Side-chain replacements in a minibinder against an OmpR/PhoB-type protein

A glutamate sits at the end of a strand in the target, an OmpR/PhoB-type domain-containing protein from Actinomycetes. The 81-residue binder lays its first strand alongside this strand and rests its first helix on the neighboring surface. All structures and binding changes here are computed predictions, not observations.

Target: MNVLRLLVVEGRAAPPITADVKEDWVRPPVSKADLMARIAALRARSDVYAVPHVDPVGVLRYGSQSVTVSAIGTAVLSRLAADFGVLVEREELLGLLPGNDGDRNALDLQIMRLRRRIGPLGLGIRTVRGRGYVLVPQSSEETA

Starting binder: NEEPEFIFIALAGTFALHIEAPDAGEIIYRLIQLWHELMMELRYKIENGIIPEKDEKEEFKKIQKKVEEYLEELLEEAANN

This is the structural model for those sequences.
């Protein structure tokens, strides 16, 4: 569940360092106008910077949607999601597969299955020929 | 015609409120004002020895209850127009 979070900091306490785009903080007293502006900015940031997240039990969450993936798919997808939008070398992904390290056919099969499973959430996996794979938003690249 | 917005407000430690309402910003603003007033009052009482530090947890729970009750009032007000 990806829910916006507003942290209220009282007194002279040090404000938190919020690296999560879904978090922000305020220190009362705060005007209504300033609070509304911060909430609007939080919404805008979260919409632009939505990132996929895979939990240890194999649930992928992206925006308001979720889907389960296999244990093997979880390993591959988690690695791709850790560098969302950035190339992950094929050899690194091969090292995540159980049993048959270096089997390119096994990785290709997992990528095919992941594409089918995650596509409805608006995610895609692009092949970078000769290099590896990258997890990307599908809806912004596709014309709907 | 958007769905109601879901925002958690993390007020302190494990005390957080989940706001689901069409006018969440107004509700959040009023909750933060009440929370701030009550927390300043509690802080003043502890610093001046009016309330012992060991009773801070119990007094904090009273503030949580008041804020939760106020949220319920605000949600009812929003539902009634």
């Amino acid at each position: 569940m990806n829910v916006l979070r507003l942290l209220v900091v009282e007194g002279r306490a040090a404000p938190p360092i919020t690296a999560d785009v879904k978090e922000d903080w305020v220190r009362p007293p705060v005007s209504k106008a300033d609070l509304m502006a911060r909430i609007a900015a939080l919404r805008a940031r979260s919409d632009v910077y939505a990132v996929p997240h895979v939990d240890p039990v194999g649930v992928l969450r992206y925006g308001s949607q979720s889907v389960t993936v296999s244990a093997i798919g979880t390993a591959v997808l988690s690695r791709l999601a850790a560098d969302f939008g950035v190339l992950v070398e094929r050899e690194e992904l091969l090292g995540l597969l159980p049993g048959n390290d270096g089997d390119r056919n096994a990785l290709d099969l997992q990528i095919m299955r992941l594409r089918r499973r995650i596509g409805p959430l608006g995610l895609g996996i692009r092949t970078v020929r000769g290099r590896g794979y990258v997890l990307v938003p599908q809806s912004s690249e596709e014309t709907a | 015609n958007e769905e109601p917005e879901f925002i958690f407000i993390a007020l302190a430690g494990t005390f957080a409120l989940h706001i689901e309402a069409p006018d969440a910003g107004e509700i959040i603003y009023r909750l933060i004002q009440l929370w701030h007033e009550l927390m300043m009052e509690l802080r003043y009482k502890i610093e001046n020895g009016i309330i012992p530090e060991k009773d801070e947890k119990e007094e904090f729970k009273k503030i949580q209850k008041k804020v939760e009750e106020y949220l319920e009032e605000l949600l009812e007000e929003a539902a009634n127009n």

The first design makes I7→S in the binder's strand and W35→A and M39→A in its helix. I7 packs against target L4, W35 hydrogen-bonds to target E10, and M39 grazes E10. Where these replacements are made, predicted affinity slips. S7 makes a backbone hydrogen bond to target L4 and A39 contacts E10, but A35 hardly reaches it. Lost side-chain bulk is a plausible cause, and the starting binder remains the current lead.

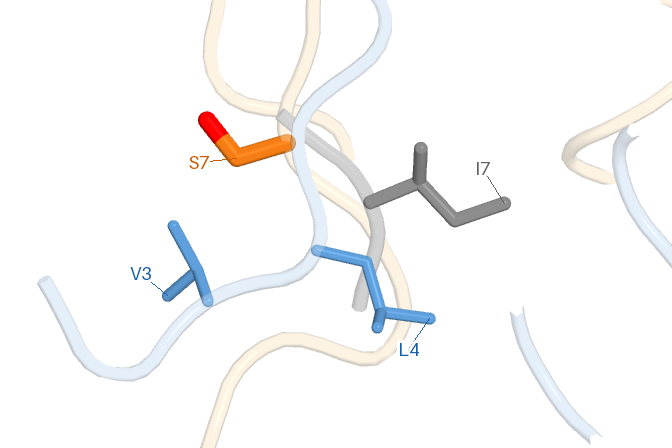
I7→S near target V3 and L4, with the old side chain gray, the new one orange and target residues blue. Each close-up shows one of several predicted models, with close polar atoms joined by dashes; the text goes by what most predictions agree on, which may be fewer bonds.

The next design combines I9→V, Y29→K and I32→V. I9 brushes target L6 and V8, Y29 lies against target K32 and L35, and I32 against target V8, P28 and L35. This variant should bind far less tightly than the current lead. No reliable pose emerges, perhaps because nonpolar packing shrinks and a lysine is placed beside target K32.

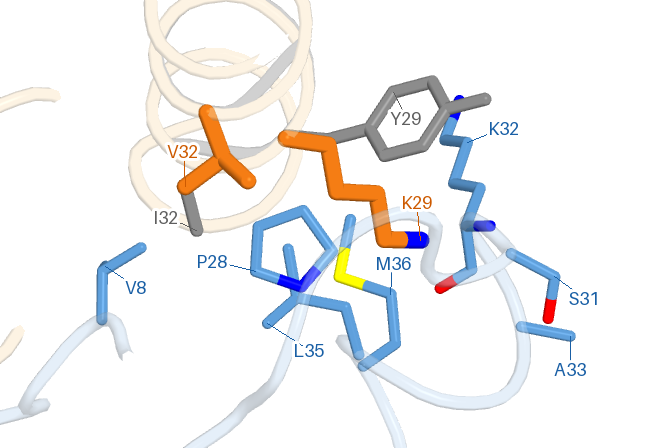
I32→V and Y29→K by target V8, P28, K32 and L35, overlaid on the earlier pose.

P4→W and E26→K alter a strand proline with no steady target contact and a helix glutamate salt-bridged to target K32. This pair within the binding region is predicted to favor binding, and the design becomes the current lead. W4 packs against target L4, I39 and L42, while K26 only skims target M36. The pose shifts, and binder E2 takes over from E5 in pairing with target R43. Covering a hydrophobic patch with a large ring probably outweighs the lost K32 salt bridge.

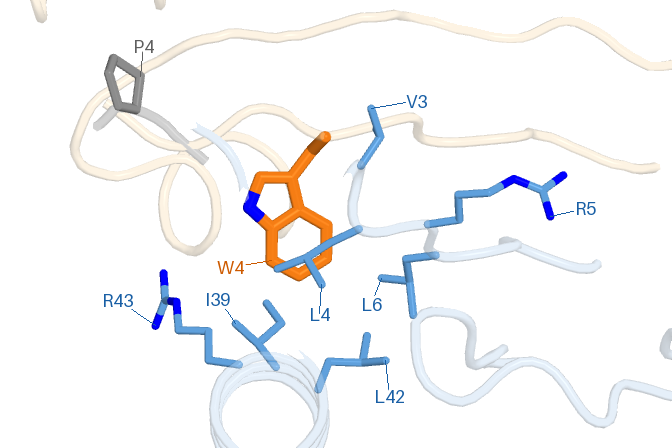
P4→W among target L4, I39, L42 and R43, with the old binder overlaid on the new pose.

H36→N and M39→R follow in the helix. H36 hydrogen-bonds to target E10 and lies on target P28 and P29, and M39 touches E10. Taken on its own, this pair appears to strongly disfavor predicted binding. The binder cannot be placed with confidence, so contacts offer no explanation, although arginine might have seemed a natural partner for E10.

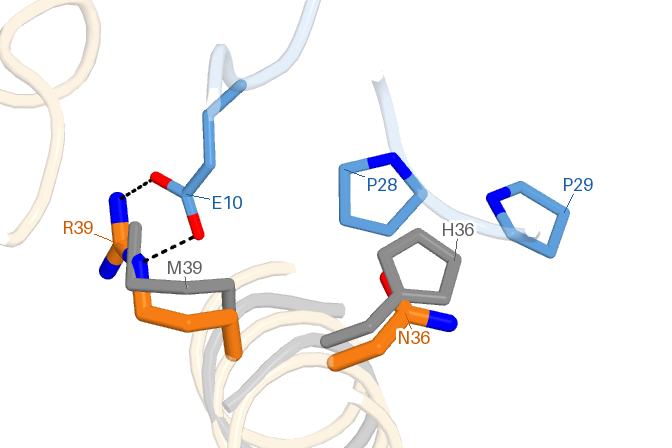
H36→N and M39→R near target E10, P28 and P29.

Another design makes E2→V, Y29→L and R43→Y. Binder E2 pairs with target R43, Y29 rests on target K32 and L35, and the binder's own R43 has no steady contact. With these in place, predicted binding falls sharply. Again there is no dependable pose; losing a charge pair and an aromatic ring together may be responsible.

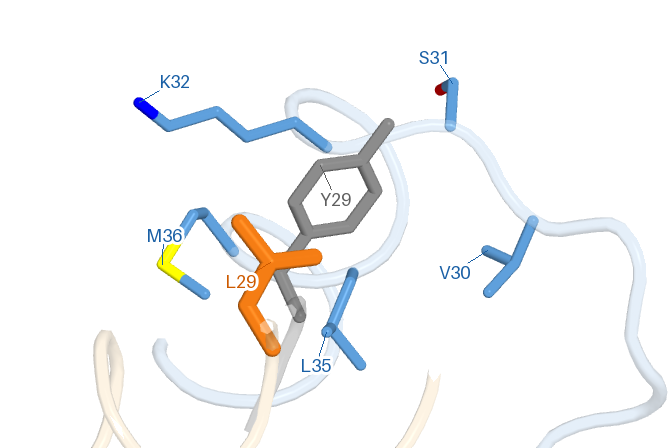
Y29→L beside target K32 and L35.

E3→V, F6→L and K26→E come next. E3 touches target V3 and bonds to the backbone of target L4, F6 packs against target L6, and K26 grazes target M36. Where these replacements are made, predicted affinity climbs, giving a new current lead. V3 adds contact with target M1, binder L6 also reaches target V8, and E26 regains its salt bridge to target K32. Valine's preference for strands, closer packing and the restored charge pair could each contribute.

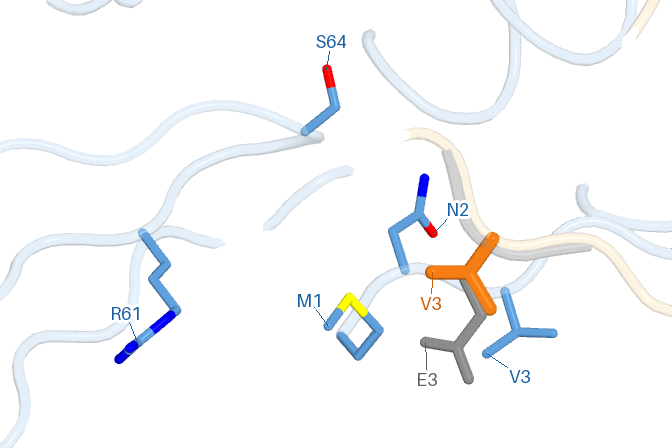
E3→V beside target M1, N2 and V3.

L6→N and I7→Y change the middle of the strand. Binder L6 packs against target L6 and V8, while I7 touches target R5 and L7 and pairs with the backbone of target L6 and V8. The variant should bind much less tightly than the current lead. The pose moves, leaving N6 just within reach of target A13 and Y7 without a steady partner. A polar amide likely suits the hydrophobic site poorly, though the tyrosine may share the blame.

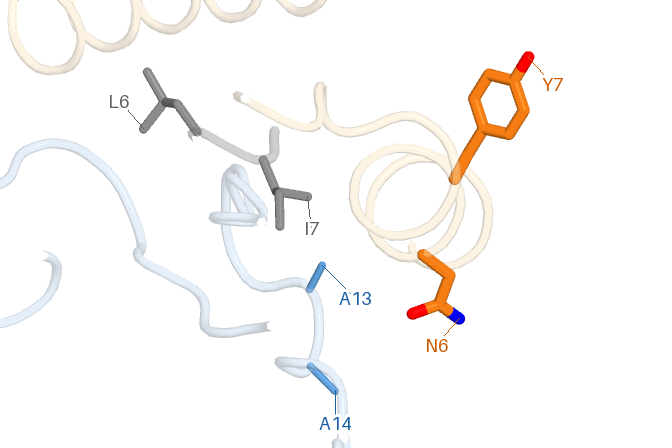
I7→Y and L6→N near target A13 and A14, with the old binder overlaid on the new pose.

E2→P and I9→N flank that stretch. E2 forms a salt bridge with target R43, and I9 lies on target L7 and V9 while pairing with the backbone of target V8 and E10. These replacements within the binding region have a roughly neutral predicted influence, and the current lead stays. P2 packs against target L4 and R43, and N9 keeps the backbone bonds, which suggests that neither original side chain is essential.

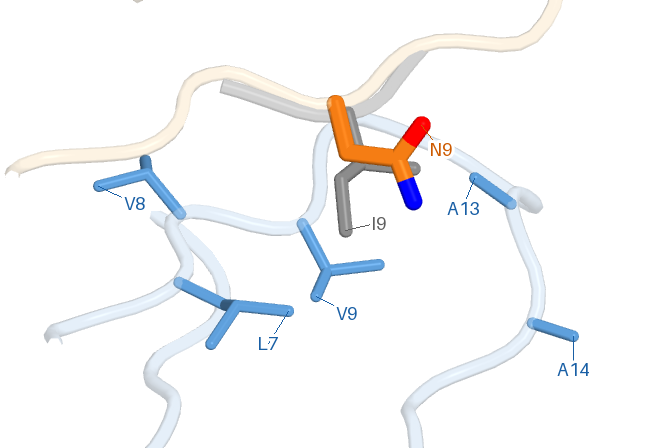
I9→N alongside target L7, V8 and V9.

The following design carries W4→Y and F8→M. W4 spans target L4, R5, L6, I39 and L42, and F8 touches target V8. Taken on its own, the pair appears binding-neutral in the prediction and is not carried forward. Y4 still covers target L4 and I39 and adds a hydrogen bond to target R43, possibly compensating for its smaller ring. M8 keeps the V8 contact.

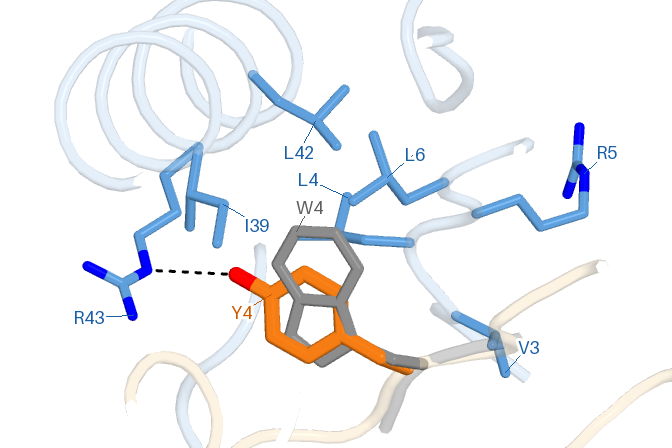
W4→Y among target L4, I39, L42 and R43.

E5→S and E26→D shorten two acidic side chains. E5 lies against target R5 and pairs with the backbone of target L4 and L6, and E26 pairs with target K32. With both in place, predicted binding falls steeply. D26 retains the salt bridge, whereas S5 loses all steady contact. This points tentatively to position 5, where glutamate may help align the strand beside the positive target R5.

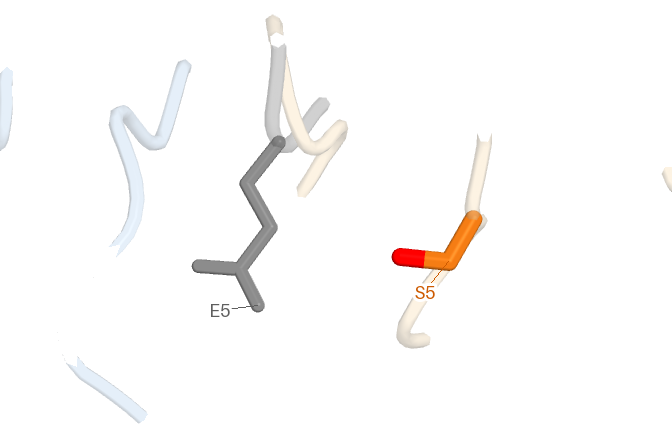
E5→S, with the old binder overlaid on the new pose and no target residue close enough to show.

F8→I and L11→I replace residues touching target V8 and A13, respectively. Where they are made, predicted affinity is about preserved, and the current lead is unchanged. Both isoleucines keep those contacts, although binder H36 loses its hydrogen bond to target E10. Position 8 seems to accept varied hydrophobic shapes.

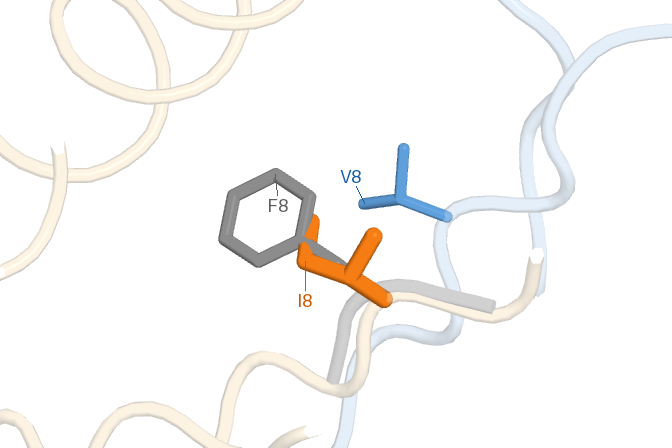
F8→I against target V8.

L11→K, H36→N and K54→E are then combined. L11 touches target A13, H36 engages target E10, P28 and P29, and K54, in the second helix, has no steady contact. The variant should bind about as well as the current lead, which is kept. K11 and E54 make no steady contact, and N36 stays on the prolines without bonding to E10. Binder R43 now forms a salt bridge with target E10, perhaps making up the difference. Tolerance of N36 here casts suspicion on M39→R in the earlier pair, though the backgrounds differ.

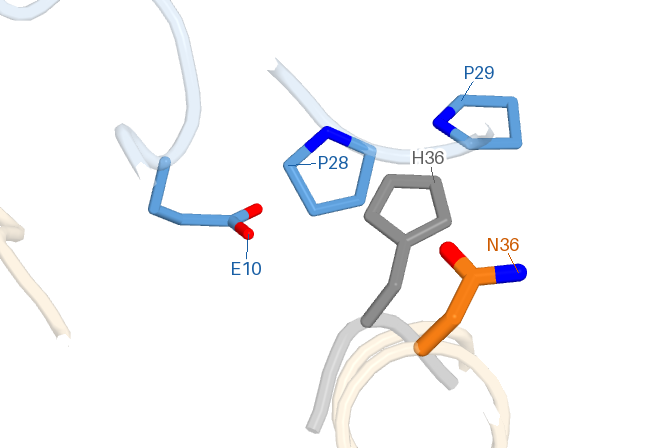
H36→N near target E10, P28 and P29.

W4→L and A10→R replace the tryptophan on the target's hydrophobic patch and an alanine that skims target E10 and A13. This pair within the binding region is predicted to disfavor binding. Binder L4 touches only target L4, R10 grazes target V8, and binder I9 loses its backbone bond to target E10. Leucine probably cannot reach across the patch as an aromatic ring does, and the arginine may also disturb the strand's end.

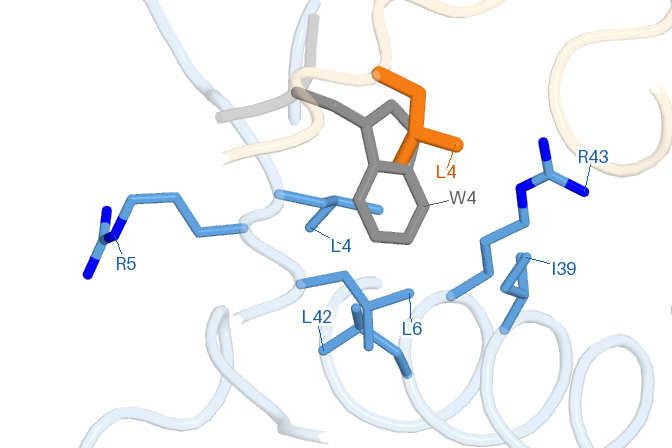
W4→L facing target L4, I39 and L42.

L6→A, E26→D and I32→L are made together. Binder L6 contacts target L6 and V8, E26 pairs with target K32, and I32 contacts target V8, P28 and L35. Taken on its own, this set appears to greatly disfavor predicted binding. D26 and L32 keep their partners, but A6 has none, and the pose shifts so that binder F15 and L17 pair with the target strand instead. Alanine may be too small to hold the original alignment.

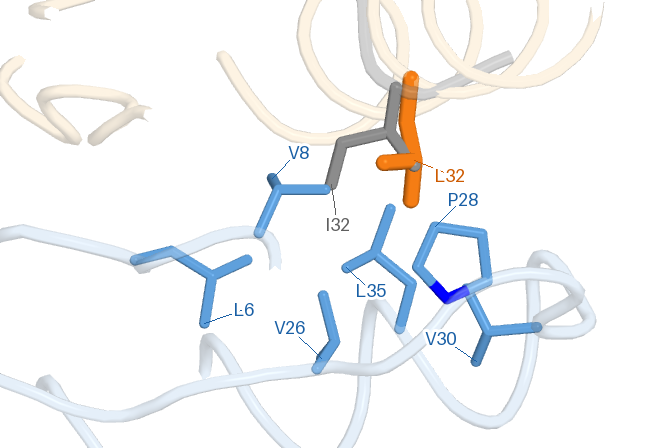
I32→L among target V8, P28 and L35.

V3→E and W4→P restore two starting residues. V3 touches target M1 and V3 and bonds to the backbone of target L4, and W4 covers the patch around target I39. With these in place, predicted binding falls a long way. Neither new residue holds a contact, the pose changes, and binder E5 loses its backbone pairing. Proline offers neither a large ring nor a backbone NH, which likely unsettles this end of the strand.

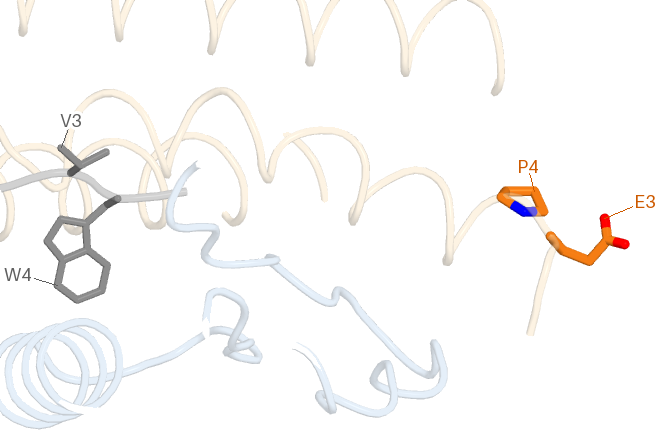
W4→P and V3→E, with the old binder overlaid on the new pose and no target residue close enough to show.

L6→R, L11→F and Y29→H replace residues packed against target L6 and V8, target A13, and target K32 and L35, respectively. Where they are made, predicted affinity drops markedly. H29 keeps its neighbors and adds a hydrogen bond to the backbone of target V30, but R6 and F11 lose contact as the pose shifts. A charge on the hydrophobic strand face is the likeliest cause.

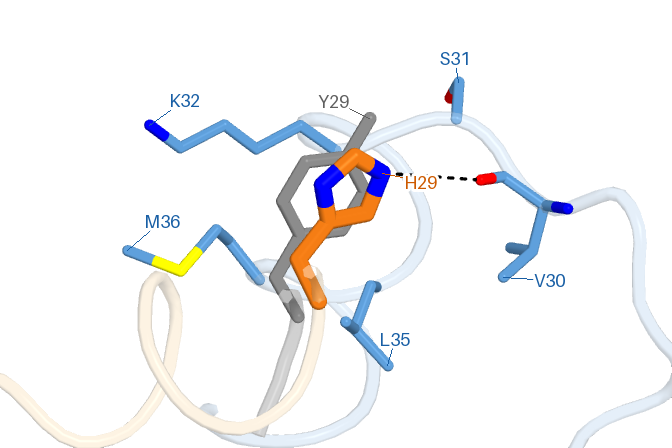
Y29→H by target V30, K32 and L35.

The best design overall carries E3→V, P4→W and F6→L, with E26 restored. It has a confidently modelled interface and is predicted to bind far better than the starting binder.

Final binder: NEVWELIFIALAGTFALHIEAPDAGEIIYRLIQLWHELMMELRYKIENGIIPEKDEKEEFKKIQKKVEEYLEELLEEAANN

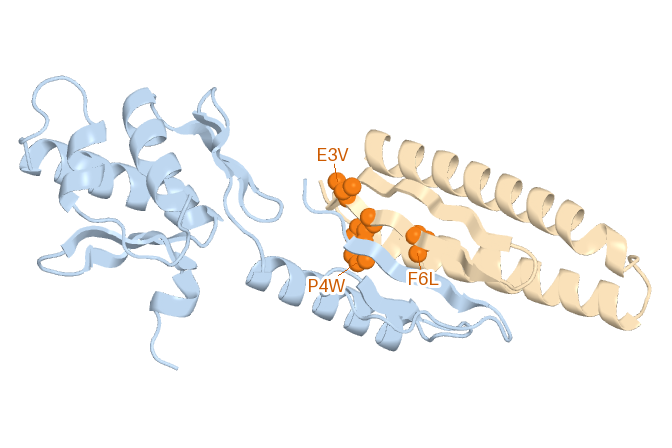
The final complex, with the target pale blue, the binder pale orange and side chains that differ from the start as orange spheres.

For this target, the predictions favor a binder strand whose positions 3, 5, 7 and 9 pair with the target backbone from L4 to E10. They favor an aromatic ring at position 4, over target L4 and I39, and a sizable hydrophobic residue at position 6, against target L6 and V8. In the helix, the best design uses E26 opposite target K32, Y29 and I32 around target L35, and W35 and H36 at target E10. Positions 2, 8, 9, 11 and 36 tolerate some change. Proline or leucine at position 4, small or polar residues at 6, serine at 5, arginine at 39 and loss of Y29 are best avoided, with the caveat that each was tested only alongside other replacements.